# A nanobody against a stress-response A/B barrel domain-containing protein from Actinomycetes

Target sequence: MIFHINRLTPKANLGDEQVEACLDLLREVGETCPAVKSYVVGPHPVEGFAYGAVFVIEDLDGYYEYLNHPAHLRLELEGIGLLARFEAFDLTDSDDPEIKAKIEQVQARHFAEHPEIAALVAQAASFTRPGGEG

Starting nanobody, numbered sequentially along the chain: QVQLQESGGGSVQAGGSLTLSCAASGYTNKGNIIGWFRQAPGKENEGVAAIILDDDYATYADSVKGRFTISRDNAKDTVYLRMNSLKPEDTAIYYCASIELDGSRSVPFAYWGQGTQVTVSS

Modelled complex:
Amino acid sequence: MIFHINRLTPKANLGDEQVEACLDLLREVGETCPAVKSYVVGPHPVEGFAYGAVFVIEDLDGYYEYLNHPAHLRLELEGIGLLARFEAFDLTDSDDPEIKAKIEQVQARHFAEHPEIAALVAQAASFTRPGGEG
Amino acid sequence: QVQLQESGGGSVQAGGSLTLSCAASGYTNKGNIIGWFRQAPGKENEGVAAIILDDDYATYADSVKGRFTISRDNAKDTVYLRMNSLKPEDTAIYYCASIELDGSRSVPFAYWGQGTQVTVSS
Repeated sequence: MIFHINRLTPKANLGDEQVEACLDLLREVGETCPAVKSYVVGPHPVEGFAYGAVFVIEDLDGYYEYLNHPAHLRLELEGIGLLARFEAFDLTDSDDPEIKAKIEQVQARHFAEHPEIAALVAQAASFTRPGGEG
Repeated sequence: QVQLQESGGGSVQAGGSLTLSCAASGYTNKGNIIGWFRQAPGKENEGVAAIILDDDYATYADSVKGRFTISRDNAKDTVYLRMNSLKPEDTAIYYCASIELDGSRSVPFAYWGQGTQVTVSS
């Protein structure tokens, strides 16, 4: 099992309706992607994030299907620009010592296959690391 | 610190060829993607080609398939974009970018080169 965890804060200038639309992009992934076994989207009032989401995915094949599902692509294309802060990470019960590298390879394949999404990520200031200005 | 420097840009007649180079250093070499992107005047930034450094898996935008080839020299940390059958619509500033993945964080980070101009005359 892979638990894909997101923490996010929408931009301060968004109204309540726009914030709810942002959360609905996440819910649409959970409702429509067959690789998502269960999901939660809701408040995250701790650690300086406003909201969180968890997607439960069975394996790496499911993870690749999740990343490339039309609802997830829409989330990325429409959602990245709405965020002031975003963090994501994975929890897994896998004993595979290579699981971290395999998750990275799945993510790398996703971005290489979707250059428009890679360009959005590359331009988003909220995703640029300190000292990584190029 | 990731550093990227493009070279090989210039002017060429339609139907001509150019090879761009991206010298890359300071990256972790895990799950990294090196991509070529371009921006024409008045247009949005467009992905052109990408290569995954781990296994050399390469992808291309539909507009350049069959004309452009991305490759790398494993010994030199250099990624190439060989551009053949160039058209006036290929005129743009071409950027090399490194997309780094921090395995446990699931959020990619991107580093950009300065860009190199490619101009294709009719």

All structures and changes in binding described here come from computation, and none has been checked by measurement.

## CDR1 and CDR3 against the target's helices and strand

Problem: Would G31→F/F109→L help or hurt the interaction with the target?

Solution: It is predicted to help, so this becomes the working design. In CDR1, G31 only grazes target A108, whereas F31 lies against target A101, E104 and Q105. In CDR3, L109 gives up the phenylalanine's contacts with target T128 and R129 and just brushes A122. The binder shifts, bringing its framework F37 and W112 against target P115 and A119. A ring covering exposed helix surface plausibly helps, but the edits are not tested separately.

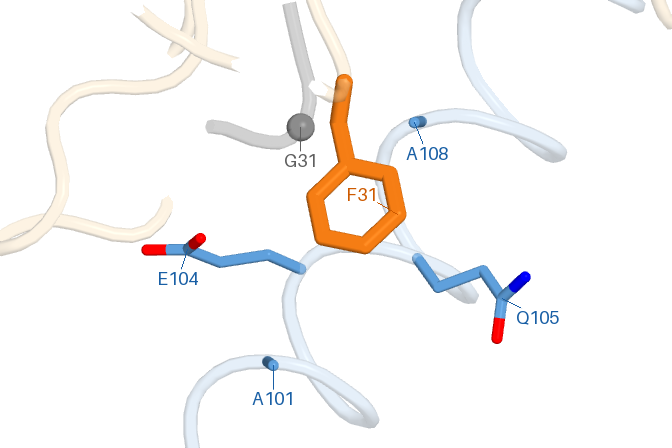
G31→F beside target A101, E104, Q105 and A108, with the old side chain gray, the new one orange and target residues blue. Dashes in these pictures mark polar contacts in a single prediction; a bond that most other predictions lack is treated as absent in the text.

Problem: Does V107→I/P108→Y improve or worsen binding?

Solution: It worsens predicted binding greatly. The binder's V107 rests on target F86, E87, A88 and A125, while I107 keeps only a faint touch on F86. Y108 meets target F111 and V121, as proline does. This part of CDR3 may need compact side chains to sit properly.

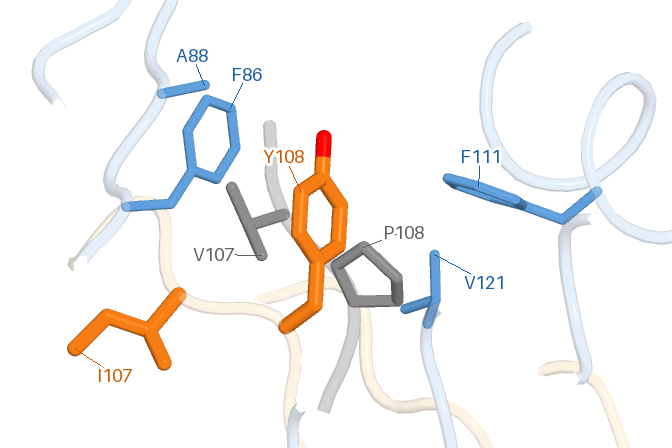
V107→I/P108→Y near target F86, A88, F111 and V121, with the old binder laid onto the new pose.

Problem: Is the binder worse after Y57→A/P108→L than the working design, or not?

Solution: It is predicted to bind far worse. In CDR2, Y57 lies against target R109 and E113 and hydrogen-bonds to E113; alanine makes no lasting contact. L108 still reaches target F111 and V121, but its neighbour V107 leaves target F86 and A88. Losing the tyrosine and losing proline's backbone restraint could both contribute.

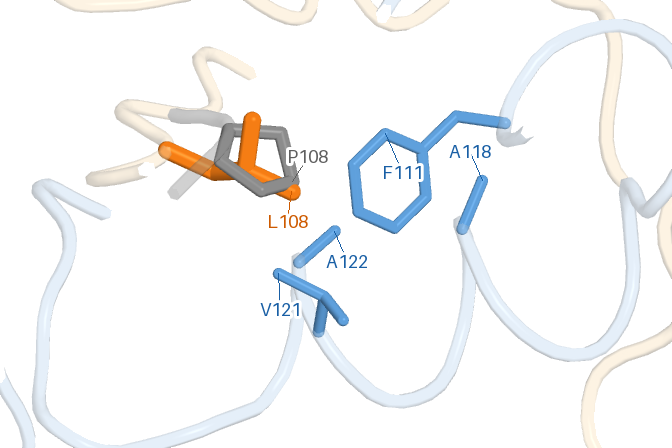
P108→L with target F111, A118, V121 and A122.

Problem: Is the I99→K/S106→L variant better, worse or the same for binding?

Solution: Much worse in the prediction, which finds no reliable way to seat it. In the working design's CDR3, I99 touches target A118, while S106 forms a backbone hydrogen bond with target A88 and further hydrogen bonds with D90 and Q107. Lysine brings a charge to a nonpolar contact, and leucine replaces a small hydroxyl with bulk. Either might be responsible.

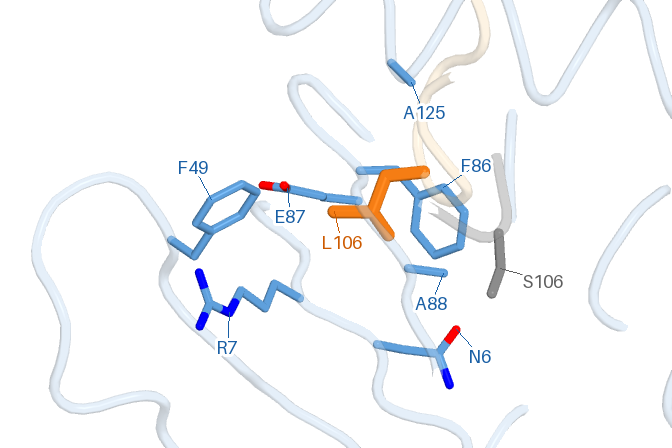
S106→L near target F86, E87 and A88, with the variant laid onto the earlier design's pose.

Problem: Would S106→D/P108→F be worth keeping?

Solution: No, predicted binding declines. D106 loses the serine's hydrogen bonds and only skims target H4 and A88, perhaps because its negative charge is unwelcome near target D90. F108 retains target F111 and V121, but the binder shifts and its V107 leaves target E87 and A88.

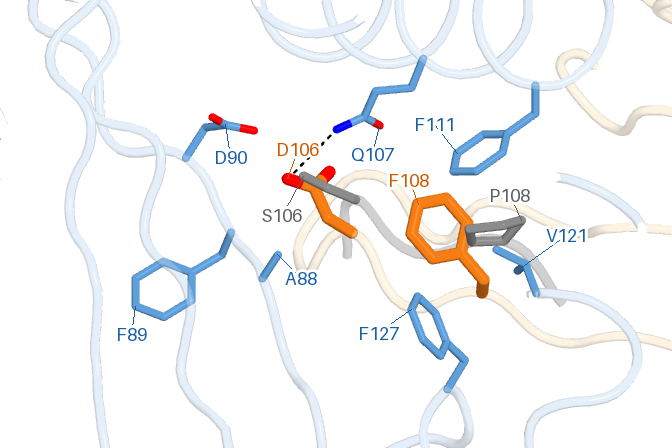
S106→D/P108→F with target A88, D90, Q107, F111 and V121.

## CDR2 and its partners in CDR3

Problem: Would Y57→L/S106→G help or hurt?

Solution: It is predicted to hurt. L57 hardly reaches target R109 and cannot supply the hydrogen bond to E113. G106 keeps the backbone bond to target A88 but drops those to D90 and Q107. The pose moves, and the binder's A50 leaves target A112, suggesting a looser hold by CDR2.

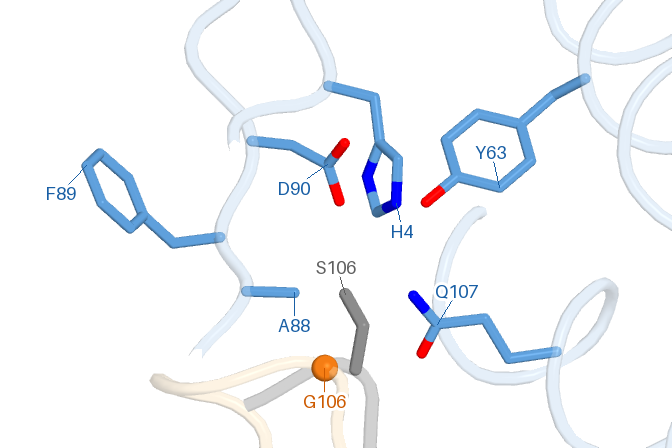
S106→G with target A88, D90 and Q107.

Problem: Does Y57→A/L109→P improve or worsen binding?

Solution: It worsens the prediction sharply, leaving the binding pose uncertain. The binder's L109 has only a glancing contact with target A122 to lose, although proline could also bend CDR3. Stripping away Y57's ring and hydroxyl, which engage target R109 and E113, seems the likelier cause.

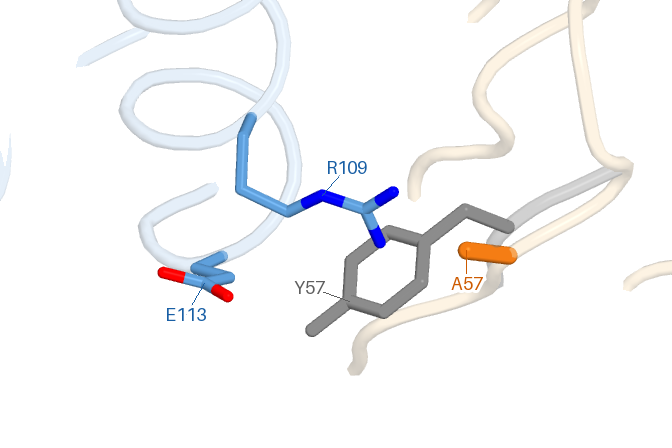
Y57→A with target R109 and E113.

Problem: Is the binder worse after Y57→R/V107→I than the working design, or not?

Solution: It is expected to be far worse, and no dependable complex emerges. R57 could in principle pair with target E113, but it would also bring a positive charge beside target R109. I107 again enlarges the valine that sits against target F86 and A125. Their effects cannot be separated here.

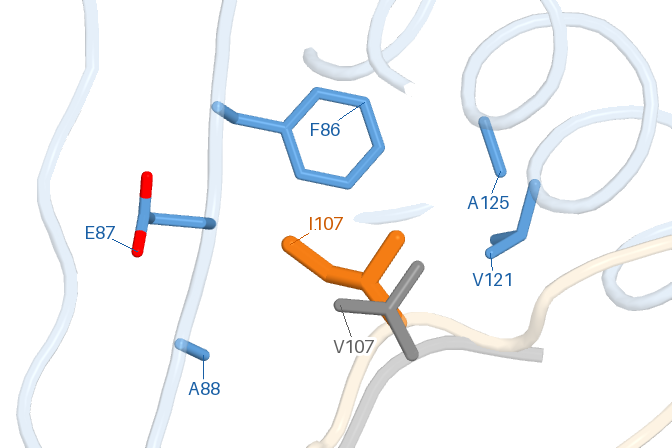
V107→I with target F86, E87, A88, V121 and A125.

## The helical face from E104 to E113

Problem: Is the L101→F/G103→R variant better, worse or the same?

Solution: Worse, as modelled. In CDR3, F101 keeps the leucine's contacts with target Q107, A108 and F111 and adds E104. Where G103 only skims target K100 and E104, R103 rests against E104 and hydrogen-bonds to K100 through the backbone. The binder's F37 and W112 lose target P115 and A119 but pick up A118 and A122. These contacts do not readily explain the decline.

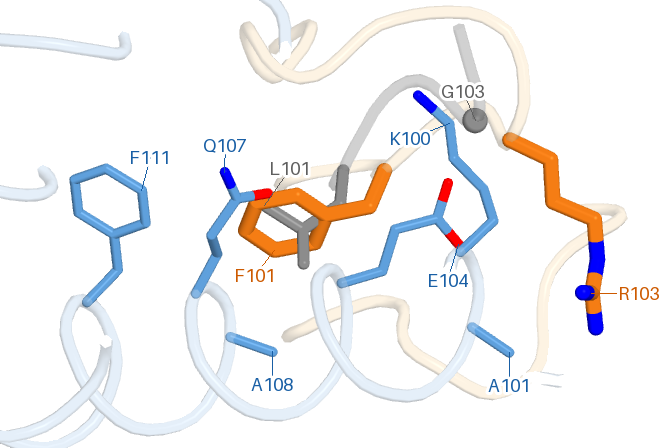
L101→F/G103→R with target K100, E104, Q107, A108 and F111.

Problem: Would F31→W/Y57→H be worth keeping?

Solution: No, predicted binding falls steeply and the binder has no trustworthy placement. W31 puts a larger ring where phenylalanine covers target A101, E104 and Q105. H57 is shorter than tyrosine and may fail to reach target E113. Keeping both positions aromatic is apparently not enough.

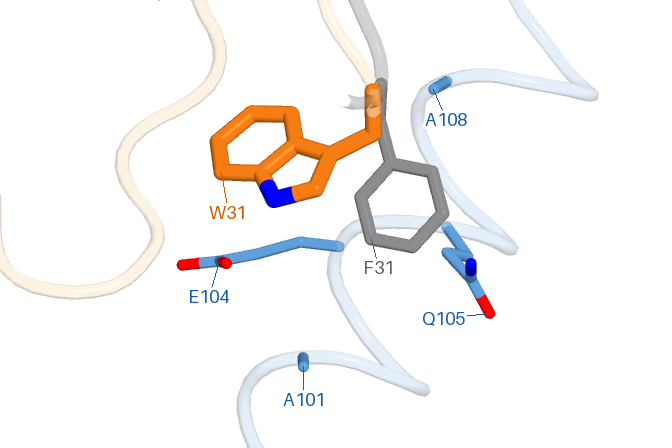
F31→W with target A101, E104, Q105 and A108.

Problem: Would T59→Q/L109→P help or hurt?

Solution: Neither, really: predicted binding is about the same, and the working design stays. In CDR2, Q59 still touches target A112 and E113 but lacks threonine's hydrogen bond to the A112 backbone. P109 brushes target A125 instead of A122. The binder's R105 loses a salt bridge to target E87 and its S106 the backbone bond to A88, while new contacts, including Y57 with target A112, may compensate. Since P109 is tolerated here, Y57→A looks more responsible for their earlier joint result.

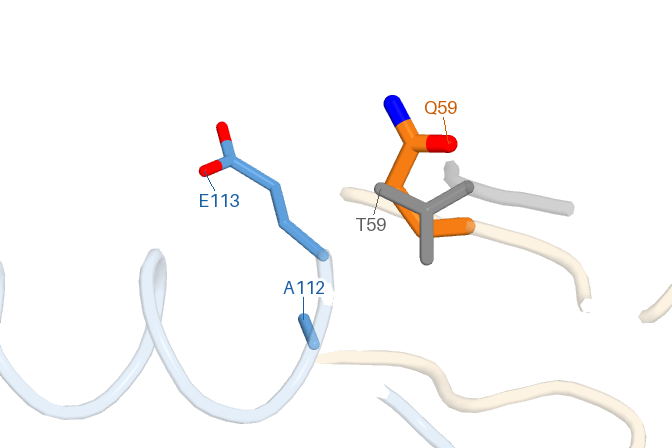
T59→Q with target A112 and E113.

Problem: Does G103→R/S106→G improve or worsen binding?

Solution: It improves predicted binding and becomes the working design. R103 now forms a salt bridge with target E104, which it does not do alongside F101. G106 gives up the serine's hydrogen bonds and only grazes target A88. The binder's V107 leaves target E87 and A88, and its R105 comes near the like-charged target R129. The salt bridge may outweigh these costs, perhaps aided by glycine's flexibility. Both edits also appear in designs that decline, so their partners seem to matter.

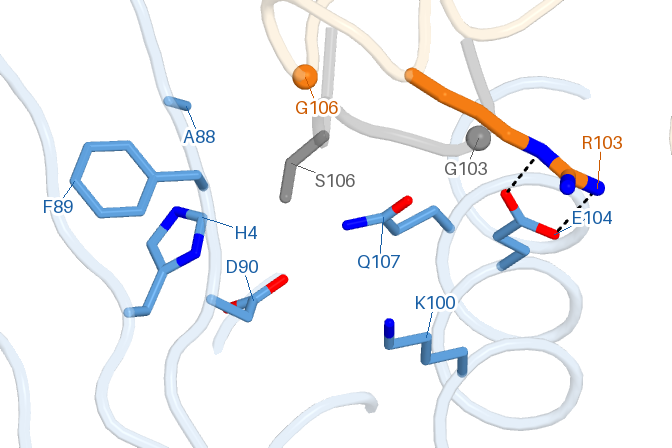
G103→R/S106→G with target A88, D90, K100, E104 and Q107.

Problem: Is the binder worse after F31→N/R105→I than the working design, or not?

Solution: It is predicted to be worse. N31 only skims the target A101, E104 and Q105 surface that phenylalanine covers. I105 keeps arginine's backbone hydrogen bond to target A88 and removes the like-charge pairing with R129, but loses contact with that residue too. Any relief from repulsion appears too small to offset the losses.

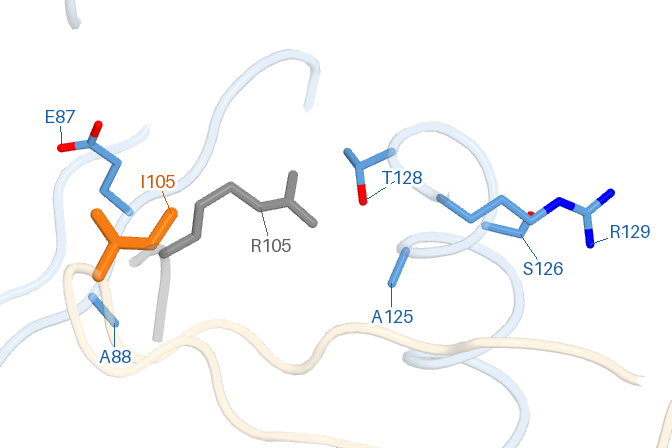
R105→I with target E87, A88 and R129.

## CDR3, CDR2 and the target's C-terminal region

Problem: Is the R105→I/V107→L variant better, worse or the same?

Solution: Worse, by prediction. I105 lies against target E87 and R129 and retains the backbone bond to A88. L107 keeps target F86 but loses the valine's contact with A125, and the binder's L101 leaves target E104. Valine may fit this space best, although R105→I is shared with the previous decline and could contribute.

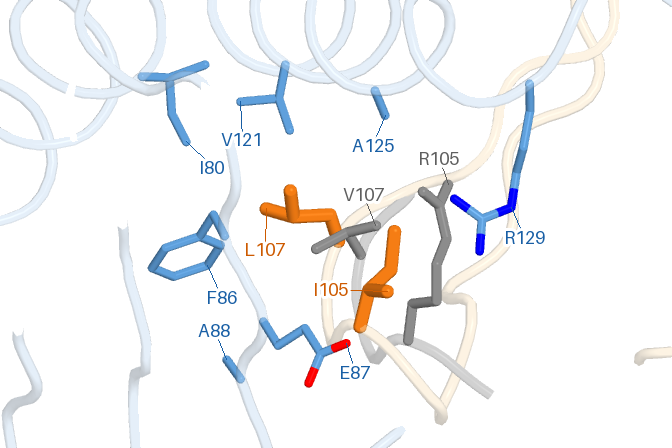
R105→I/V107→L with target F86, E87, A88, A125 and R129.

Problem: Would Y57→R/L101→M be worth keeping?

Solution: No, computed binding drops heavily, with no convincing pose. Arginine again displaces the tyrosine that engages target R109 and E113. Methionine offers a more flexible chain where the binder's L101 meets target E104, Q107 and F111. The same result with a different partner edit casts suspicion on R57.

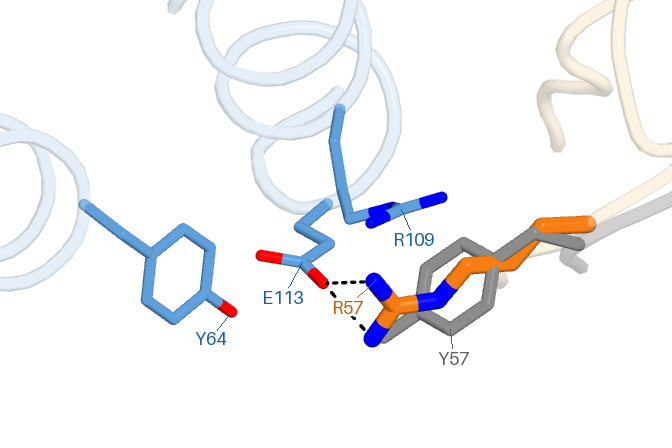
Y57→R with target Y64, R109 and E113.

Problem: Would Y57→W/I99→Q help or hurt?

Solution: It is predicted to hurt badly, and the binder's position cannot be pinned down. W57 is aromatic but bulkier, without the hydroxyl suited to target E113. Q99 puts a polar amide where isoleucine touches the methyl group of target A118. Both are plausible mismatches.

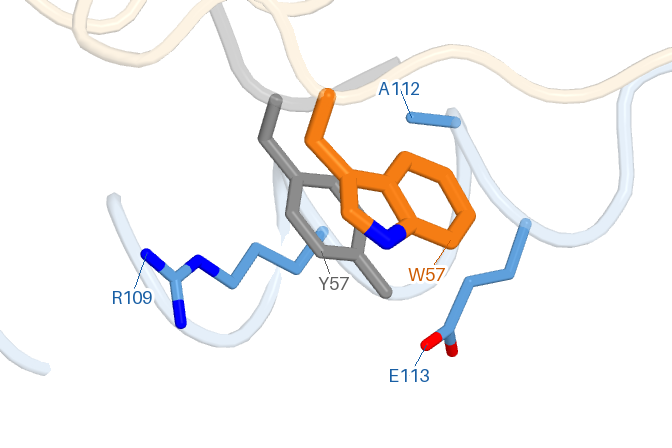
Y57→W with target R109, A112 and E113.

Problem: Does Y57→T/R105→K improve or worsen binding?

Solution: It worsens predicted binding greatly. T57 has a hydroxyl but seems too short for target E113, and it hardly touches R109. K105 holds no stable contact, losing arginine's interactions with target A88 and R129. The binder shifts, and its R103 gains a salt bridge with target D90, but its I33, F37 and V107 lose target A112, P115 and A125, respectively.

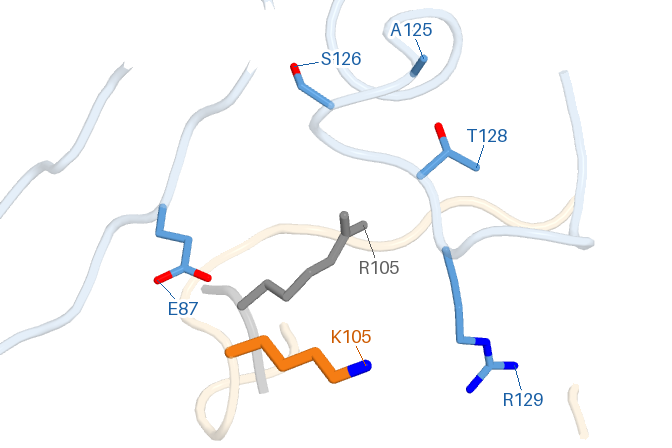
R105→K with target E87, A125, T128 and R129.

Problem: Is the binder worse after I99→F/L109→I than the working design, or not?

Solution: It is predicted to bind better, and both edits are kept. F99 extends the isoleucine's contact with target A118 to A119, and the binder's P108 also reaches target A118. I109 trades the leucine's contact with target R129 for a light touch on A122. A broad ring over small alanines is a reasonable explanation, though neither edit is isolated.

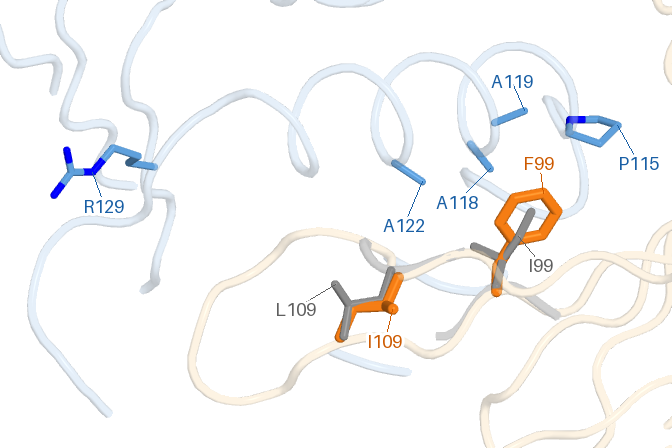
I99→F/L109→I with target P115, A118, A119, A122 and R129.

## The whole interface

The best design carries G31→F/I99→F/G103→R/S106→G/F109→I relative to the start. It is predicted to bind far better, with a confidently modelled interface.

Final sequence: QVQLQESGGGSVQAGGSLTLSCAASGYTNKFNIIGWFRQAPGKENEGVAAIILDDDYATYADSVKGRFTISRDNAKDTVYLRMNSLKPEDTAIYYCASFELDRSRGVPIAYWGQGTQVTVSS

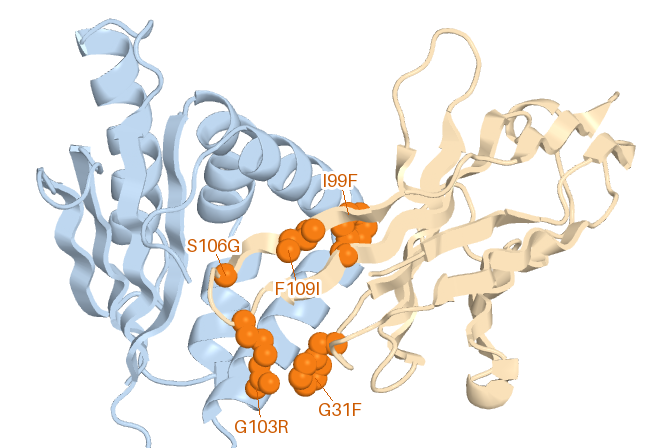
The final complex, with the target pale blue, the binder pale orange and side chains that differ from the start as orange spheres.

The predictions favor nonpolar cover along the target's alanine-rich helices. The binder's F31 covers target A101, E104 and Q105, while its I33, A50, I52 and L101 gather around target A108, F111 and A112. Farther along, its F37, F99, P108 and W112 meet the target from P115 to A122, and its compact V107 sits against target F86 and A125.

They also favor matching polar partners for the target's charges: binder R103 and N29 for target E104, binder D55 for target R109, and binder Y57 for target E113. Tyrosine at 57 is the most consistent preference, since every design replacing it fares worse, though always with a second edit. Binder positions 59 and 109 appear more forgiving.

Within the limits of paired edits, the predictions argue against charged or polar side chains at binder position 99, larger ones at 107 and 108, and leucine or aspartate at 106, where serine or glycine suits. They favor keeping F31, L101 and R105 in the binder over the alternatives tried.